Researcher: The target is a DUF4325 domain-containing protein: MEKIEISVLKHFSPTPGPRYIHEGKFSGELFRQTVLYPKVSEAIEKNIPFEVNLDKTAGYGTSFLEESFGGLIRIHKLSYDKILSLMTLISKEEDYLIDDVNEYLNDANEESKK

The starting nanobody, numbered sequentially along its chain, is: AVQLQASGGGFVQPGGSLRLSCAASGFVSSINGMGWFRQAPGKEREFVSAILLIVGITYYADSVKGRFTISRDNSKNTVYLQMNSLRAEDTATYYCAAIKYGINFDEENFEYWGQGTQVTVSS

In silico complex, binder last:
Amino acid sequence: MEKIEISVLKHFSPTPGPRYIHEGKFSGELFRQTVLYPKVSEAIEKNIPFEVNLDKTAGYGTSFLEESFGGLIRIHKLSYDKILSLMTLISKEEDYLIDDVNEYLNDANEESKK
Amino acid sequence: AVQLQASGGGFVQPGGSLRLSCAASGFVSSINGMGWFRQAPGKEREFVSAILLIVGITYYADSVKGRFTISRDNSKNTVYLQMNSLRAEDTATYYCAAIKYGINFDEENFEYWGQGTQVTVSS
């Protein structure tokens, strides 16, 4: 079955960094703009599953992940329900990040309703 | 699919300049960045420079920083590489390439490749 694969390591950086482009090289904003949003948008348009692999990096800060994933809803106005229905997160090294990312998506969705 | 057409190679003396062009056609809205690799005889192909097409951020290999400048003209779907202060070690076949996603400029992540254009720096 066709699926879209997203890897922070492969497509972006072994050292994800701050929230915004102006703060440093490997920001969550840049990851969202150059990898996450284009691939997630394609997955939604084609109604196919997508996978985001967070493993094998130096780790993640809250600001990087919230900007990357929350920004899909806040900035790009993607459907929370579609994202949840199609997305699989892979985070074997730091499995708590799965709950964190889901929380950031939920928070962004709740904020968009105000 | 995207097609890439590179041009602008030639012969130049050390210290001289050349400008390479790479025109993209086809489904150009699908690509995130364009850049250049080069390969000298007997050597592996190496990254030279890349530019992100929307945000305009530029990247350079250490060996060319300060001498080469990459730029874009999105109205023509064309990327340029201005090569100044050329040296004998810059002699290579230069390849234009396009990346669909991300900023990891390892060769394997570039999906589309043009035909090479020869640059020869010789006295």

Modeller: All structures and binding outcomes here are computer predictions, not measurements.

Researcher: Binder isoleucine 54, in CDR2, has no stable contact with the target. Is isoleucine 54 to lysine bad news for binding?

Modeller: No, it's good news: predicted binding improves, and this becomes the parent sequence. Lys54 has no stable contact either, so contacts don't explain the gain.

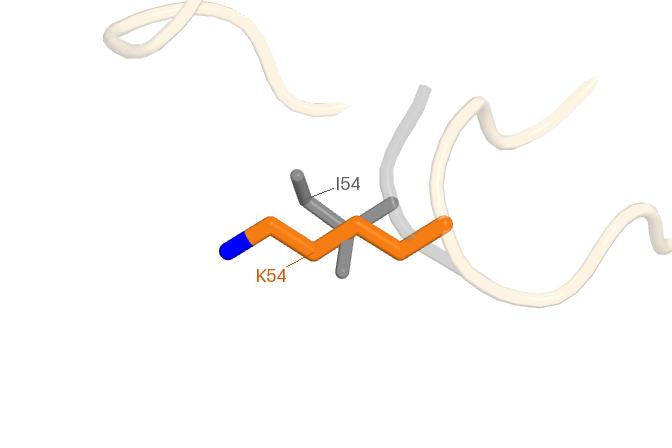
Isoleucine 54 to lysine, with the old side chain gray and the new orange; target residues, blue in close-ups, are too distant to appear. In every panel, a dashed line is a polar contact in that particular model; some don't hold up in repeat predictions, and the text doesn't count them.

Researcher: In CDR3, Asn104 rests against target Lys10 and His11 and hydrogen-bonds to both backbones. Should I prioritize asparagine 104 to proline?

Modeller: No, predicted binding falls sharply. The mutant cannot be placed reliably on the target. Proline lacks both a backbone NH and an amide side chain, which probably disrupts those bonds.

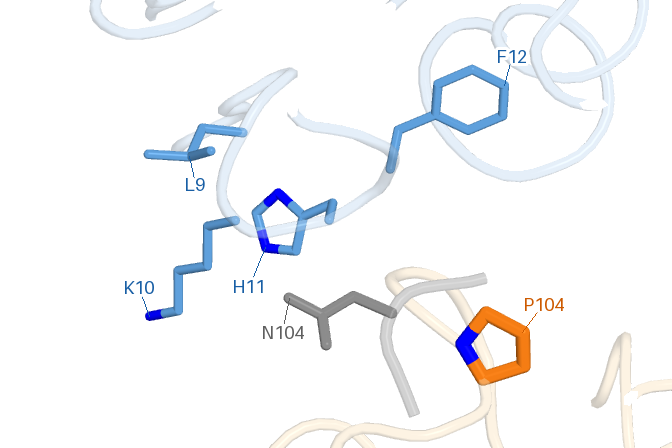
Asparagine 104 to proline, overlaid on the parent's pose beside target Leu9 through Phe12.

Researcher: Asn32, in CDR1, leans on target Thr34. Judge asparagine 32 to glycine: does binding drop?

Modeller: No, it is predicted to climb, and Gly32 joins Lys54 in the parent sequence. Glycine makes no lasting target contact, so any benefit may be indirect, perhaps through a more flexible loop.

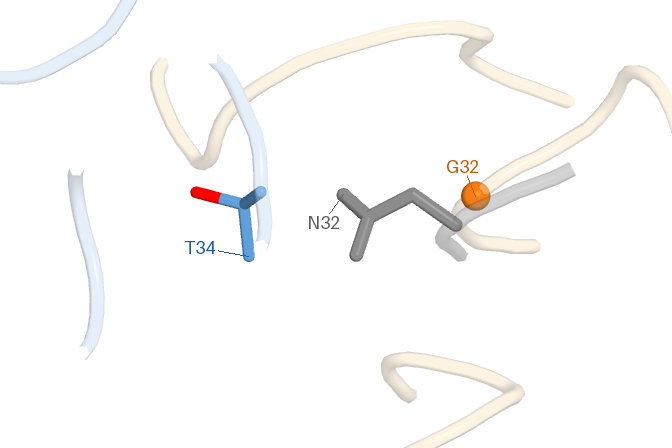
Asparagine 32 to glycine, near target Thr34.

Researcher: In this parent, binder Asn104 hydrogen-bonds to the backbone of target Lys10. Is the asparagine 104 to threonine mutant worse at binding?

Modeller: Yes, it is predicted to be worse. Thr104 only grazes target Lys10, His11 and Phe12. Binder Ile103 gains target Thr34 but loses Leu30 and its backbone bond to His11. The shorter, branched side chain may unsettle this stretch of loop.

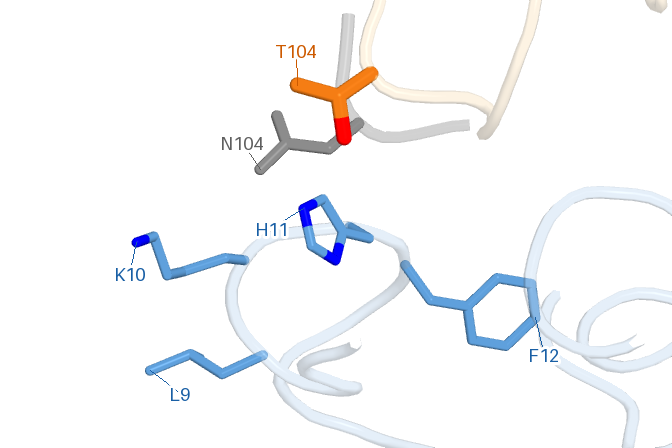
Asparagine 104 to threonine, beside target Leu9 through Phe12.

Researcher: Ile103, in CDR3, bonds backbone to backbone with target His11 and nestles against Phe12, Phe26 and Leu30. Does isoleucine 103 to valine make a weaker binder?

Modeller: Yes, a weaker one in the prediction. Valine keeps the bond and both phenylalanines but loses target Leu30. One carbon smaller, it probably fills this hydrophobic patch less well.

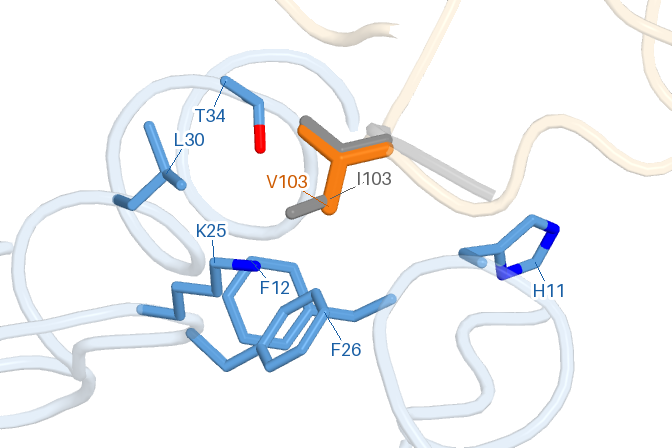
Isoleucine 103 to valine, with target His11, Phe12, Phe26 and Leu30.

Researcher: Tyr101, in CDR3, lies against Pro38 and Lys39 on a target helix and hydrogen-bonds to Glu42. Is tyrosine 101 to histidine bad news?

Modeller: Yes, very bad news for predicted binding. No dependable bound arrangement emerges. The smaller, more polar ring probably cannot both cover the helix and reach target Glu42.

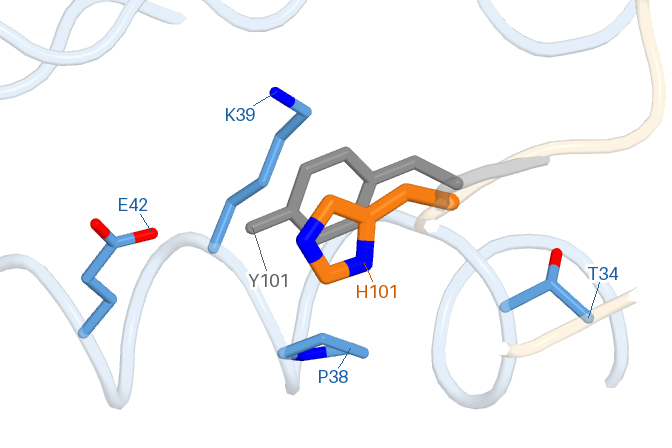
Tyrosine 101 to histidine, with target Pro38, Lys39 and Glu42.

Researcher: Gly102, also in CDR3, shares a backbone hydrogen bond with target Thr34. Should I prioritize glycine 102 to glutamate?

Modeller: No, computed binding falls steeply. The mutant's placement is uncertain, but a side chain here may crowd the target or restrict a bend that glycine allows.

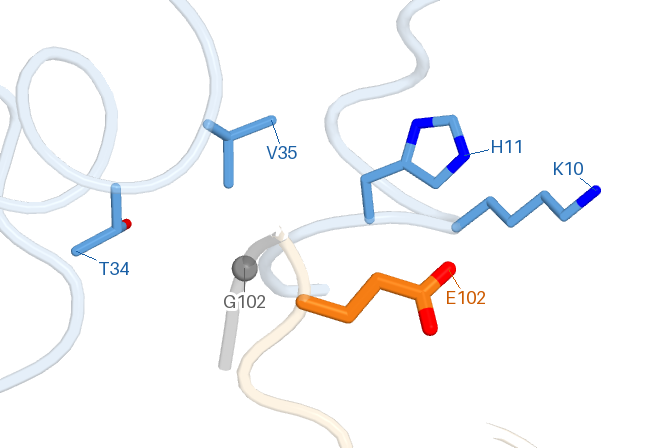
Glycine 102 to glutamate, with target Lys10, His11, Thr34 and Val35.

Researcher: Val55, in CDR2, just brushes target Gln33. Judge valine 55 to leucine: does binding drop?

Modeller: No, predicted binding climbs greatly, and Leu55 enters the parent sequence. It now sits against target Gln33, probably because the longer side chain spans a gap that valine leaves.

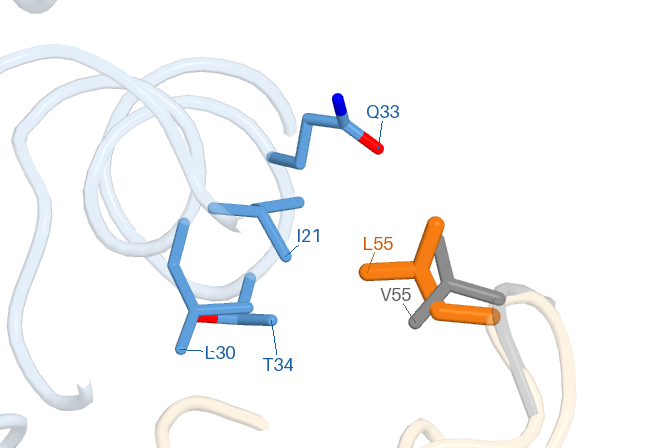
Valine 55 to leucine, with target Ile21, Leu30, Gln33 and Thr34.

Researcher: Binder Asn104 now hydrogen-bonds to the backbones of target Leu9, Lys10 and His11, and lies against Lys10, His11 and Phe12. Is asparagine 104 to aspartate worse than the parent sequence?

Modeller: Yes, it is predicted to be far worse. Asp104 scarcely meets target Lys10. Binder Ile103 loses its bond to target His11, and binder Asn109 its bond to Lys10, though binder Leu55 gains target Ile21. Aspartate's side chain cannot donate hydrogen bonds, so it likely suits backbone carbonyls poorly.

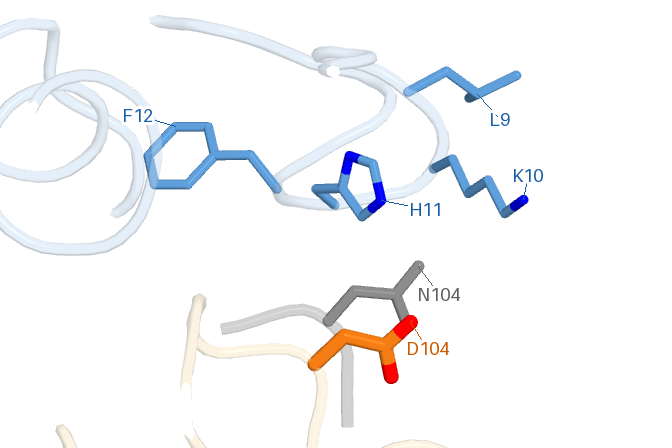
Asparagine 104 to aspartate, beside target Leu9 through Phe12.

Researcher: Binder Tyr101 still engages target Pro38, Lys39 and Glu42. Does tyrosine 101 to alanine weaken binding?

Modeller: Yes, weaker binding is expected. Ala101 only skims target Thr34, Val35 and Lys39, and binder Ile57 and Ile103 lose target Ile21 and Leu30, respectively. Removing the ring seems to loosen the wider interface.

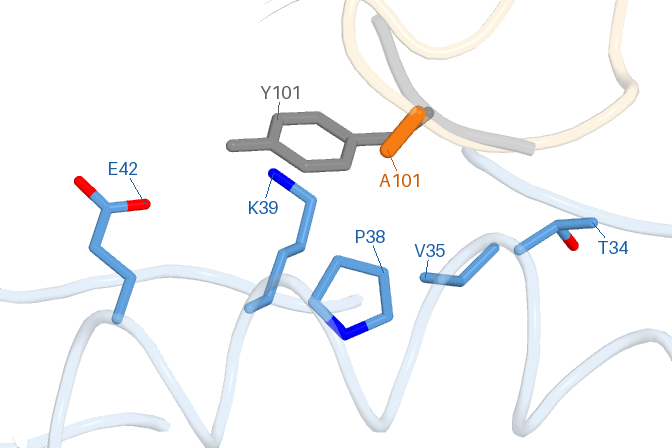
Tyrosine 101 to alanine, with target Thr34, Val35, Pro38, Lys39 and Glu42.

Researcher: Given binder Gly102's backbone bond to target Thr34, is glycine 102 to asparagine bad news?

Modeller: Yes, modelled binding is much worse. Asn102 loses that bond and meets target His11, while binder Ile103 picks up Thr34. Binder Tyr101 and Asn109 lose their bonds to target Glu42 and Lys10. Accommodating a side chain apparently displaces the loop.

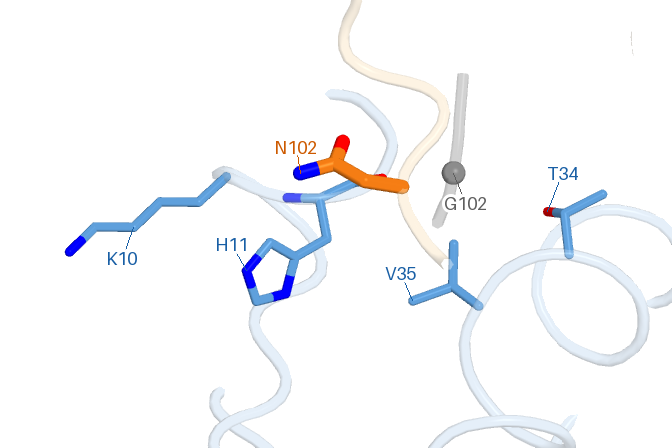
Glycine 102 to asparagine, with target Lys10, His11, Thr34 and Val35.

Researcher: Should I prioritize tyrosine 101 to tryptophan, where the binder meets target Pro38, Lys39 and Glu42?

Modeller: No, predicted binding falls a long way. Trp101 keeps target Lys39 but trades Pro38 and Glu42 for His11 and Val35. Binder Ile103 gains target Thr34, and binder Asn109 loses its bond to Lys10. The bulkier ring, lacking a hydroxyl, probably forces a different fit.

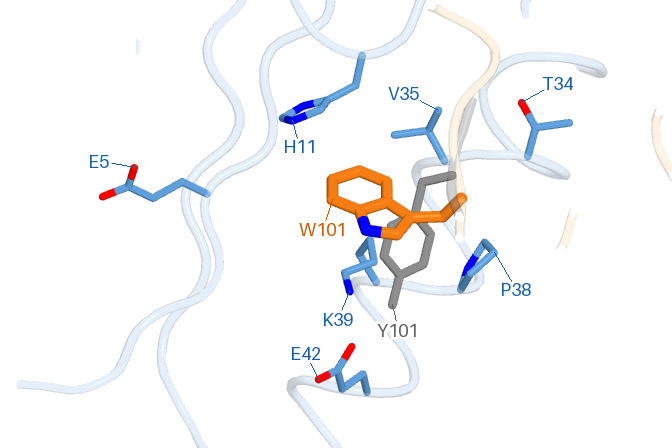
Tyrosine 101 to tryptophan, with target His11, Val35, Pro38, Lys39 and Glu42.

Researcher: Starting from those same tyrosine contacts, judge tyrosine 101 to asparagine: does binding drop?

Modeller: Yes, it drops in the prediction. Asn101 retains only target Lys39, and binder Ile57 and Ile103 again lose target Ile21 and Leu30. A polar group without tyrosine's reach seems insufficient.

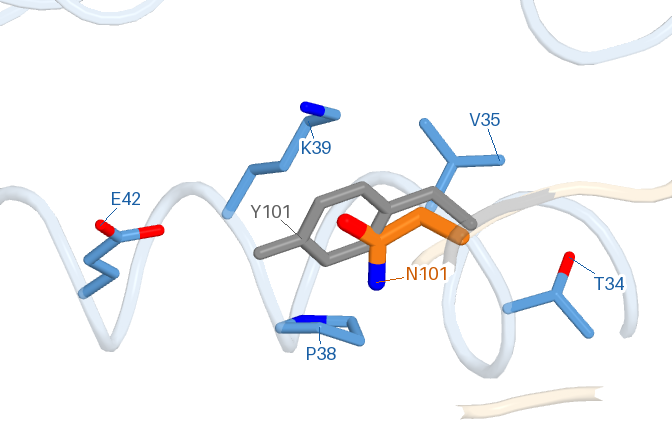
Tyrosine 101 to asparagine, with target Pro38, Lys39 and Glu42.

Researcher: Ile57, in CDR2, rests on target Ile21. Is the isoleucine 57 to glutamate mutant worse than the parent sequence?

Modeller: Yes, computed binding is worse. Glu57 hardly reaches target Ile21, and binder Ile103 loses target Leu30. A charged carboxylate is probably a poor partner for this nonpolar spot.

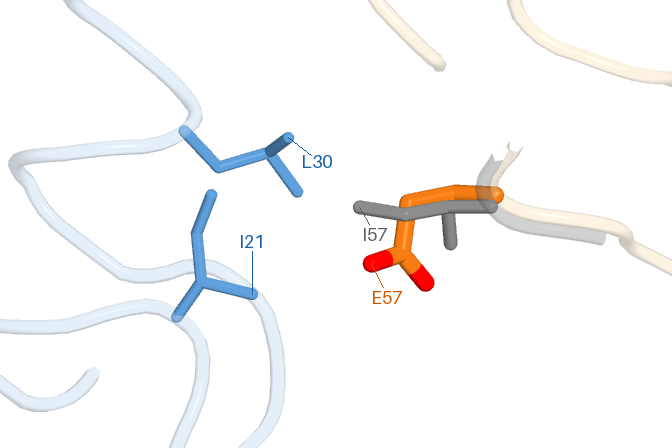
Isoleucine 57 to glutamate, with target Ile21 and Leu30.

Researcher: Binder Ile103 bonds to target His11 and contacts Phe12, Phe26 and Leu30. Does isoleucine 103 to leucine make a weaker binder?

Modeller: Yes, it is predicted to be much weaker. Yet Leu103 keeps all those contacts. Elsewhere, binder Asn109 loses its bond to target Lys10, and binder Leu55 gains target Ile21. Different branching may shift the loop, but the contacts don't explain so large a loss.

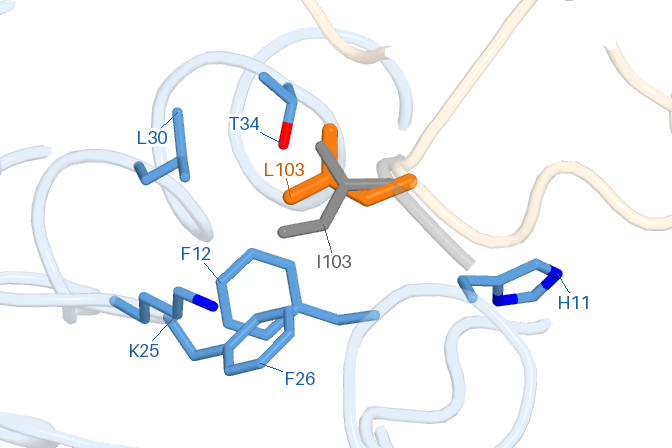
Isoleucine 103 to leucine, with target His11, Phe12, Phe26 and Leu30.

Researcher: Binder Asn104 holds the target loop from Leu9 to Phe12. Is asparagine 104 to serine bad news?

Modeller: Yes, predicted binding declines. Ser104 keeps only a bond to target Lys10's backbone and contact with His11, while binder Ile103 loses target Leu30. A short hydroxyl side chain likely replaces just part of the amide's bonding.

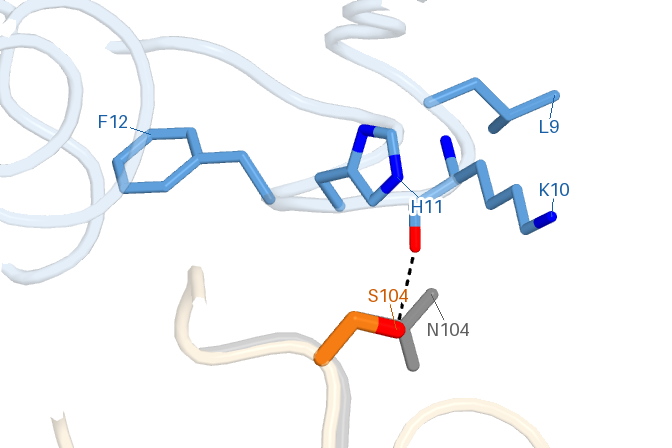
Asparagine 104 to serine, beside target Leu9 through Phe12.

Researcher: Which design ranks best overall?

Modeller: The one with three mutations: isoleucine 54 to lysine, asparagine 32 to glycine and valine 55 to leucine. It is predicted to bind far better than the start, with a confidently modelled interface: AVQLQASGGGFVQPGGSLRLSCAASGFVSSIGGMGWFRQAPGKEREFVSAILLKLGITYYADSVKGRFTISRDNSKNTVYLQMNSLRAEDTATYYCAAIKYGINFDEENFEYWGQGTQVTVSS

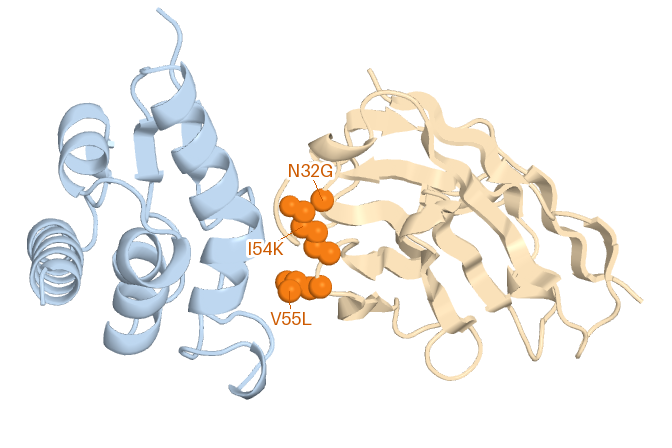
The final complex, with the target pale blue, the binder pale orange and side chains differing from the start as orange spheres.

Researcher: What does this target want from a binder?

Modeller: The predictions favor a closely fitted CDR3. Tyr101 supplies a ring for target Pro38 and Lys39 and a hydrogen bond to Glu42. Gly102 brings its backbone to target Thr34. Ile103 fits the hydrophobic patch of target Phe12, Phe26 and Leu30. Asn104 offers a neutral amide to the target backbone around Lys10, supported by binder Asn109.

In CDR2, they favor nonpolar side chains with enough reach: Leu55 against target Gln33 and Ile57 against target Ile21. Binder Lys54 and Gly32 are also preferred, despite having no stable contacts.

They disfavor acidic residues at binder positions 57 and 104, side chains at 102, and every replacement tried at 101, 103 and 104, even ones as similar as leucine for isoleucine.